Target, the ribosomal processing cysteine protease Prp: MIKIKYHYTDDFRRKGFTIKGHADFAPIGQDIVCSAVTSNAIGVINSLDRLAKVKFDSVIGQEGFIECLVHEESLNEKTDLLLEHFELTMKSIQKDYRNNIKILKK

Starting antibody Fv: VH: EVKLLESGGGLVQPGGSLKLSCAASGFDFDLYPMNWVRQAPGKGLEWIGEIDNDGEEINYTPSLKDKFIISRDNAKNTLYLQMIKVRSEDTALYYCVRLDDIDDQFDSWGQGTLVTVSA VL: QAVVTQESALTTSPGETVTLTCRSSTGAIKRGHAVNWVQEKPDHLFTGLIGGTDIRIPGVPARFSGSLIGDKAALTITGAQTEDEAIYFCALGGSGVWVFGGGTKLTVL

Predicted starting complex, target first:
Amino acid sequence: MIKIKYHYTDDFRRKGFTIKGHADFAPIGQDIVCSAVTSNAIGVINSLDRLAKVKFDSVIGQEGFIECLVHEESLNEKTDLLLEHFELTMKSIQKDYRNNIKILKK
Amino acid sequence: EVKLLESGGGLVQPGGSLKLSCAASGFDFDLYPMNWVRQAPGKGLEWIGEIDNDGEEINYTPSLKDKFIISRDNAKNTLYLQMIKVRSEDTALYYCVRLDDIDDQFDSWGQGTLVTVSA
Amino acid sequence: QAVVTQESALTTSPGETVTLTCRSSTGAIKRGHAVNWVQEKPDHLFTGLIGGTDIRIPGVPARFSGSLIGDKAALTITGAQTEDEAIYFCALGGSGVWVFGGGTKLTVL
């Protein structure tokens, strides 16, 4: 199961996400659920870098680990949009693959 | 059809313990976070806590965390609430509530089980 | 911990539009709070209406809608019906916990 955690500021503004685990839908290399989650996460990271041009920290690690944290001083309407877009997309995938994705709220 | 049925309520003396159960049916119980909510007589709703679908994360209202233990048995499709050293203010209807964590919805409520704390 | 405040009571008439509000002591309510609205009818019959701030729970009549208005969350009933006479609670999520408001008694005359 892929686990996705959102990160918030103290005043409850989105600042990032952490993804870990494996979807267990198909073998590694053939798993369309893992591929969809990873592709969208990398797309958001690239958009934060190239379109929003904000300061953030990211890690793309082993075993599907991805973390993205926007520096709080760089948060703006573009980061709000990109991070909420990611959440919306993950929820949409989860509707079709509820056994394979868990979204941690806190 | 989603059904949530609480049980185990009744009369208990102050300082006693009580374990409530919630039997779930009509859905894949192990995919859903579950919640306990209570309503004291003539009062509003108070959220007690939530346990995630696999039991790995449990969260409580901070003032209540030493009074209650939430657990679940996914093999039996059952949610539990252990009440510890009950007091008169714990007299309430106790509700089992399912969270649909995709859309963050409290979408199914049980009928409640009454706990009465009296000497 | 936040204190969540709602109107104690509101009165409306059949066919009217009424808006119930929900306010947090800690600041503006944001989409990340994932506001829920729950209806209580006699005797202690609870029915979820809205979650995720503005997403109707399946089977809930279309006259119920959720929104954010300024710093508050709102439940709007467009064309209130006599069966909508009930107590309405909001709940705010965040940081792993949920907090219920005190409830609004809606009277439909």

The site is rich in positive charge. Heavy CDR-H3 lies against the target's helical K91, Q94 and K95 and reaches loop residues R98 and K105, while CDR-H2 meets K102 on a strand. Light CDR-L1 touches the target's D11, F12 and E84. Antibody residues are marked heavy or light and numbered sequentially along each chain; all others belong to the target.

Every structure and outcome here is computed, not measured. Each step is compared with the working design, the best one up to that point.

## Step 1: heavy D101Y

Should heavy D101Y be considered a predicted gain-of-binding variant?

Result: No, it is predicted to lose a great deal. Heavy D101 in CDR-H3 forms a salt bridge with R98. Tyrosine removes that charge and adds a bulky ring, either of which could matter, but the mutant's placement is too uncertain to show which.

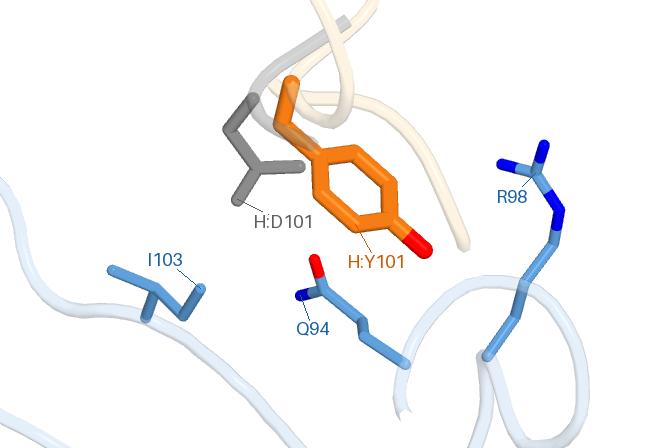
Heavy D101Y near Q94, R98 and I103, with the old side chain gray, the new one orange and target residues blue. These views use one predicted model apiece and draw its polar contacts as dashes; only those that persist from model to model count as bonds in the text.

## Step 2: heavy I102A

In what direction, if any, would heavy I102A move predicted binding?

Result: It stays about where it is. Heavy I102 rests against K91, Q94, K95 and R98, and its backbone hydrogen-bonds to K91. Alanine keeps only the packing on Q94 and K95, though a new salt bridge from heavy E57 to K106 may compensate. The working design keeps isoleucine.

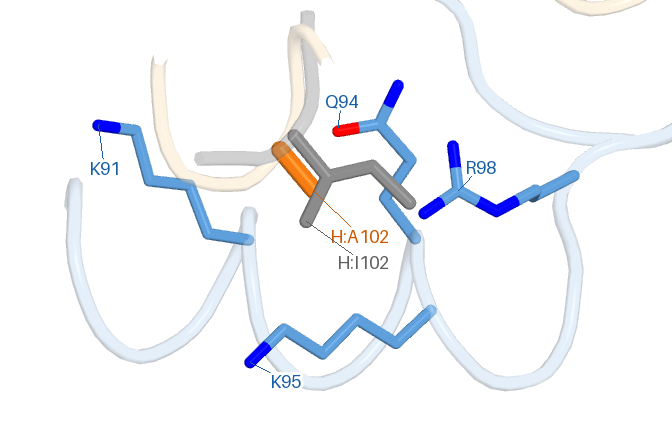
Heavy I102A with target K91, Q94, K95 and R98.

## Step 3: heavy I102D

Does heavy I102D weaken or strengthen the modelled grip?

Result: It weakens it. An acid looks attractive among lysines, but isoleucine probably uses their long hydrocarbon stems, which suit a charged group poorly. That remains an inference, since no reliable pose emerges.

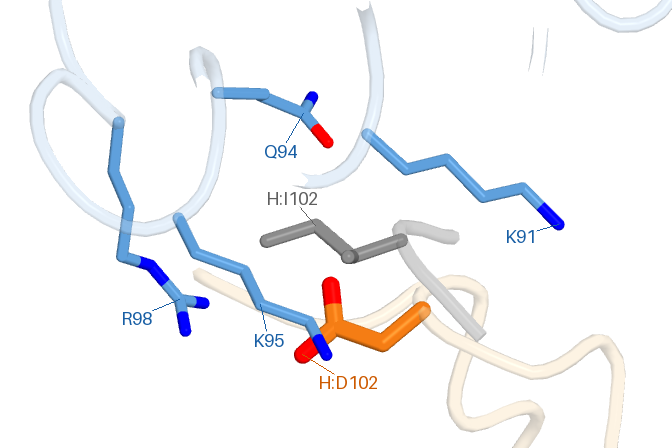
Heavy I102D beside target K91, Q94, K95 and R98.

## Step 4: light H33Q

Is light H33Q predicted to be harmful or helpful?

Result: Helpful, apparently, and it joins the working design. Histidine and glutamine at this CDR-L1 position both lie against F12, but now light K30 does too. The flexible glutamine may let the loop settle more closely around the aromatic ring.

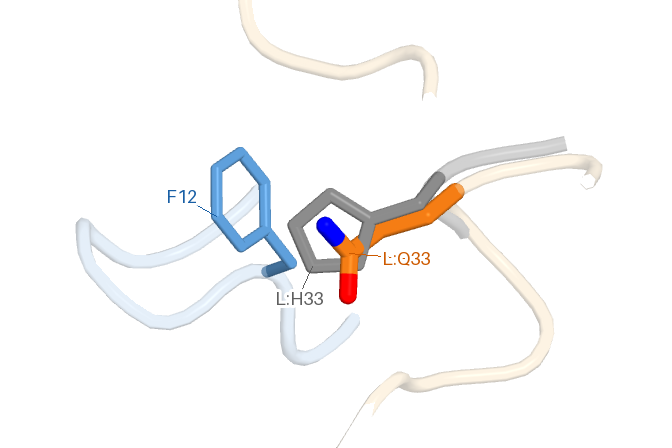
Light H33Q next to target F12.

## Step 5: light G94L

Is the light G94L variant predicted to bind less well than the working design?

Result: Yes, weaker binding is predicted. Light G94 in CDR-L3 only grazes F12, whereas leucine makes real contact, and heavy E57 gains a salt bridge to K106. However, K91 loses its hydrogen bond with heavy I102 and its salt bridge with heavy D104. The added bulk may shift how the antibody sits.

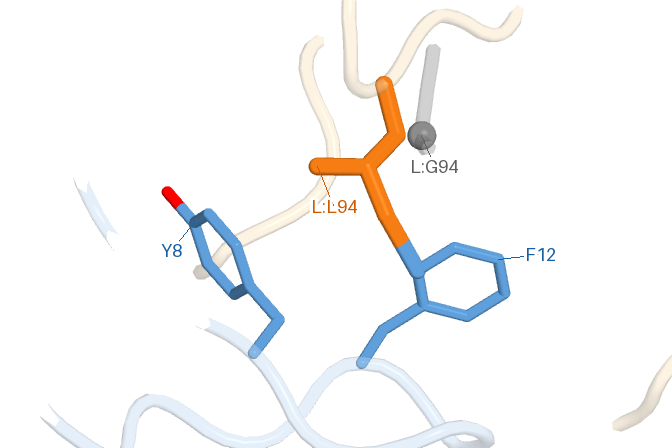
Light G94L with target Y8 and F12.

## Step 6: heavy I102V

Does heavy I102V make the antibody a less effective binder in the prediction?

Result: Yes, less effective. Valine still meets K91, Q94 and K95, but gives up R98 and the backbone hydrogen bond to K91. Alanine loses those too without a penalty, so these contacts alone do not explain the drop.

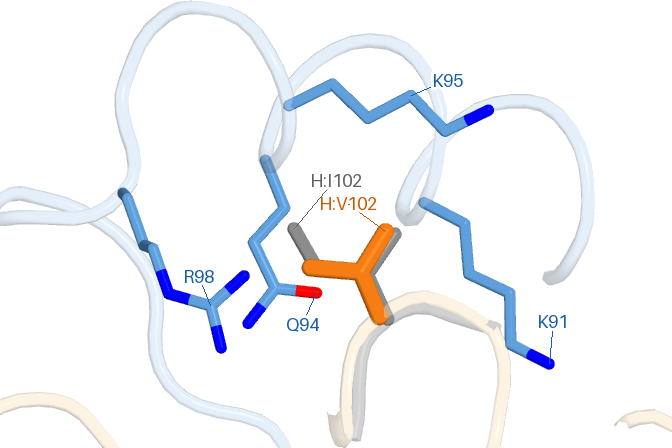
Heavy I102V against target K91, Q94, K95 and R98.

## Step 7: heavy D103S

Should heavy D103S count as a predicted gain in binding?

Result: No, the predicted loss is large. Heavy D103 in CDR-H3 pairs with K95, while the shorter, neutral serine finds no lasting partner. The charge pair seems to matter in this arrangement of the loop.

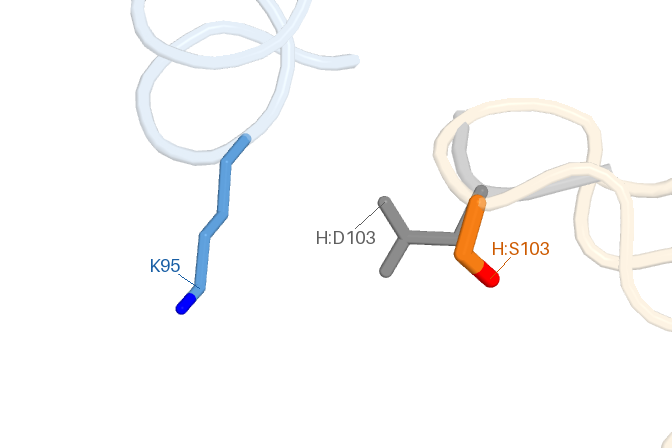
Heavy D103S near target K95.

## Step 8: heavy N53Q + light A34S

Which way, if any, would heavy N53Q + light A34S move predicted binding?

Result: Upward, and both are carried forward. In CDR-H2, heavy Q53 still leans on K102 but lacks asparagine's hydrogen bond. Light position 34 makes no consistent target contact before or after. Heavy D104 loses its salt bridge to K91, but also escapes the like-charged E87. The contacts offer no clear explanation, and neither mutation can be credited alone.

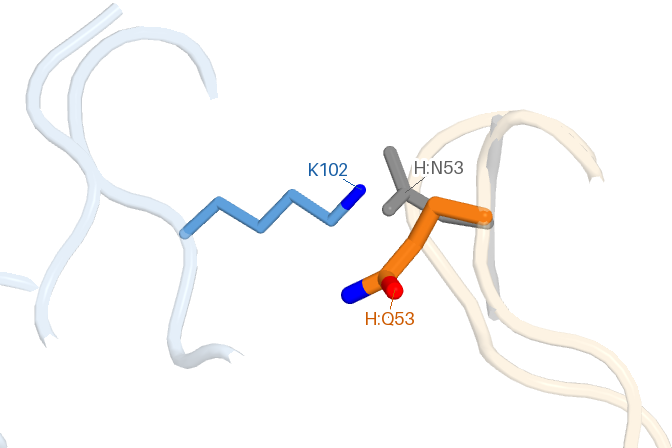
Heavy N53Q beside target K102.

## Step 9: heavy D103T

Does heavy D103T loosen or tighten the predicted hold on Prp?

Result: It loosens it. Like serine, threonine cannot replace the salt bridge to K95, and a new hydrogen bond from heavy D101 to Q94 apparently falls short of compensating.

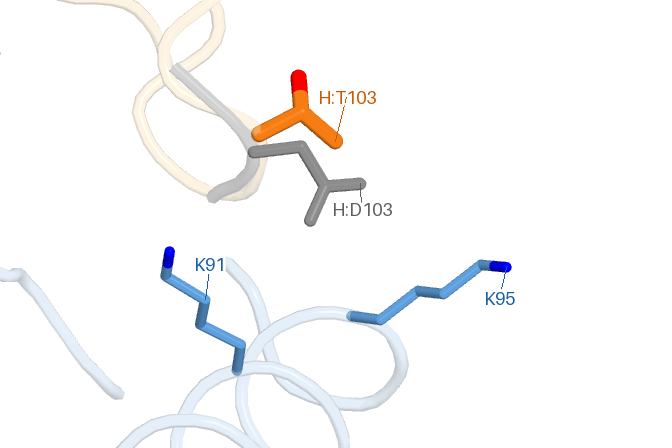
Heavy D103T with target K91 and K95.

## Step 10: heavy D101Q + heavy I102V

Is heavy D101Q + heavy I102V expected to harm or help?

Result: It appears to help greatly, and the pair enters the working design. Heavy Q101 trades the R98 salt bridge for hydrogen bonds to Q94 and the backbone of I103, and also nestles against I103. Its amide can both donate and accept hydrogen bonds, which suits these partners. Heavy V102 keeps K91, Q94 and K95 but releases R98.

The interface shifts more widely: heavy E56 and E57 gain contacts with K3, L104 and the K105 backbone, while heavy Y32 leaves R98 and heavy D103 leaves K95. Valine alone hurt an earlier design, which points toward glutamine or the combination, but glutamine is never tested alone.

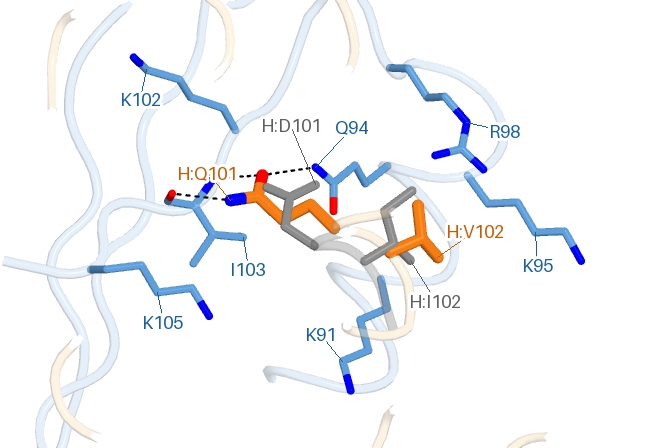
Heavy D101Q + heavy I102V among target K91, Q94, K95, R98, K102, I103 and K105.

## Step 11: light G32L

Would one expect light G32L to bind more weakly than the working design?

Result: Yes, weaker binding is expected. Leucine presses against Y8, F12 and R14, which glycine only brushes. But the neighboring salt bridges, light K30 to D11 and light R31 to E84, disappear. CDR-L1 may need glycine's small size or flexibility to position them.

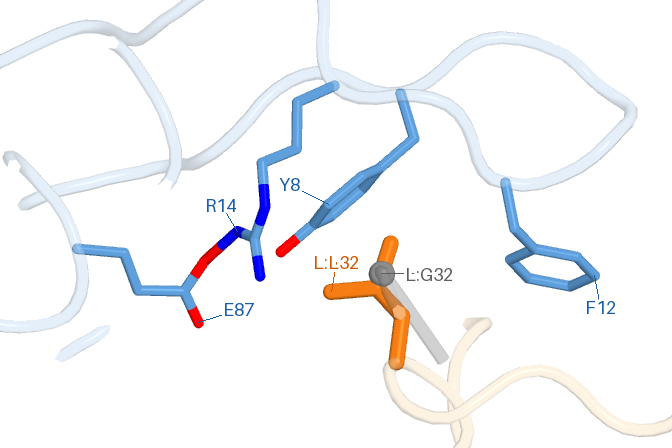
Light G32L with target Y8, F12, R14 and E87.

## Step 12: heavy V102F

Does heavy V102F render the antibody less effective at binding, as modelled?

Result: Yes, far less effective. Phenylalanine packs against K91 and hydrogen-bonds to it through the backbone, but abandons Q94 and K95. Heavy D104 regains K91 while again approaching E87, and heavy L31, Q53 and E56 lose their packing on N99, K102 and K3. The ring seems too large to sit here without displacing other loops.

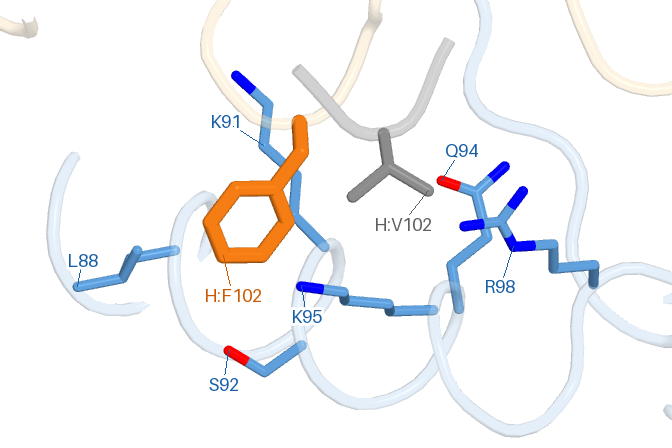
Heavy V102F near target L88, K91, S92, Q94, K95 and R98.

## Step 13: heavy D54L + light G32L

Should heavy D54L + light G32L be considered a predicted gain-of-binding variant?

Result: No, predicted binding falls sharply. Heavy L54 in CDR-H2 merely skims M1 and K102, where aspartate makes a salt bridge to K102. Light L32 again contacts Y8, F12 and R14, light K30 loses its D11 salt bridge, and heavy E56 stops packing on K3. The fall exceeds that for light G32L alone, suggesting that removing the acid adds its own cost.

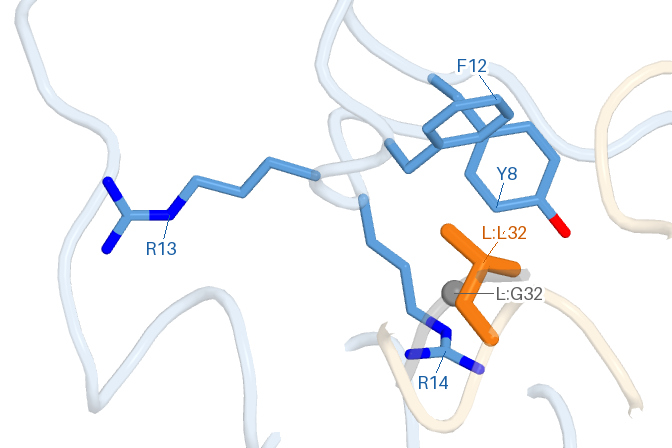
Light G32L beside target Y8, F12, R13 and R14.

## Step 14: heavy D104Y

In what direction, if any, would heavy D104Y shift computed binding?

Result: Downward. Tyrosine exchanges a CDR-H3 salt bridge to K105 for glancing contact with Y6, E87 and I103. Heavy E57, I58 and N59 also lose contacts with K106, so the aspartate may help hold the target's C-terminal end in place.

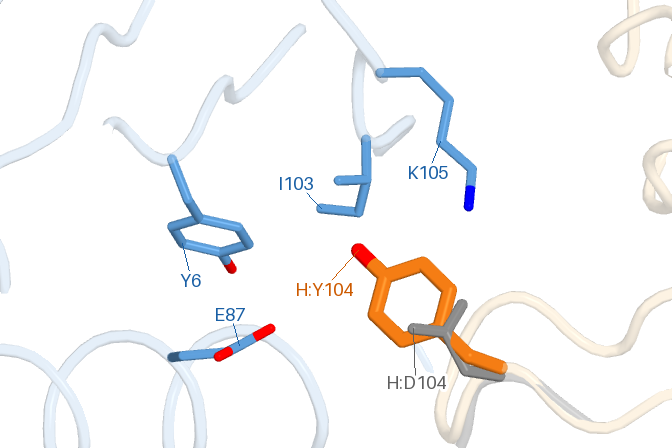
Heavy D104Y with target Y6, E87, I103 and K105.

## Step 15: heavy V102D + light Q33Y

Does heavy V102D + light Q33Y weaken or strengthen the predicted grip?

Result: It weakens it greatly. Heavy D102 gains a salt bridge to R98 and a backbone hydrogen bond to K91, but retains only K95 of valine's packing partners. Light Y33 stays on F12, which gains contacts with light G32 and S95. Meanwhile heavy L31, Q53 and E56 lose packing, as in step 12. Aspartate's earlier showing here makes it a suspect, though the two effects cannot be separated.

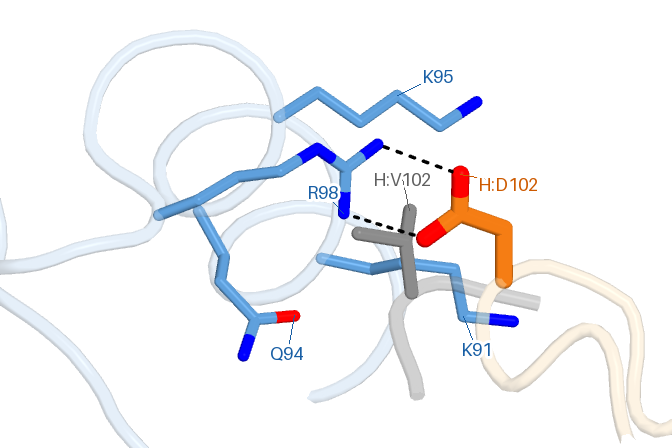
Heavy V102D against target K91, Q94, K95 and R98.

## What this target wants

The best design overall comes from step 10: VH: EVKLLESGGGLVQPGGSLKLSCAASGFDFDLYPMNWVRQAPGKGLEWIGEIDQDGEEINYTPSLKDKFIISRDNAKNTLYLQMIKVRSEDTALYYCVRLDQVDDQFDSWGQGTLVTVSA VL: QAVVTQESALTTSPGETVTLTCRSSTGAIKRGQSVNWVQEKPDHLFTGLIGGTDIRIPGVPARFSGSLIGDKAALTITGAQTEDEAIYFCALGGSGVWVFGGGTKLTVL

It carries heavy N53Q + D101Q + I102V and light H33Q + A34S. Its modelled interface is confident, and it is predicted to bind far better than the start.

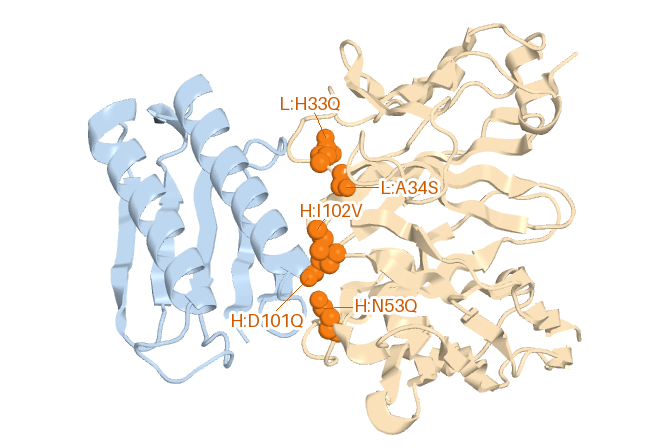
The whole final complex, with the target pale blue, the antibody pale orange and side chains that differ from the start as orange spheres.

The predictions favor acids facing the target's basic residues: heavy D52, D54 and E56 at K102, heavy D100 at R98, and heavy D104 at K105. Heavy D103 also fares better than serine or threonine, although its salt bridge is absent from the final model. At heavy 101 they favor glutamine, reaching Q94 and the I103 backbone, together with a modest nonpolar side chain, valine, at heavy 102. On the light chain, they favor basic K30 and R31 opposite D11 and E84, with light Q33 against F12.

They disfavor aromatic rings at heavy 101, 102 and 104, aspartate at heavy 102, and leucine in place of light G32 or G94. On this surface, extra local contact repeatedly comes at the expense of contacts elsewhere.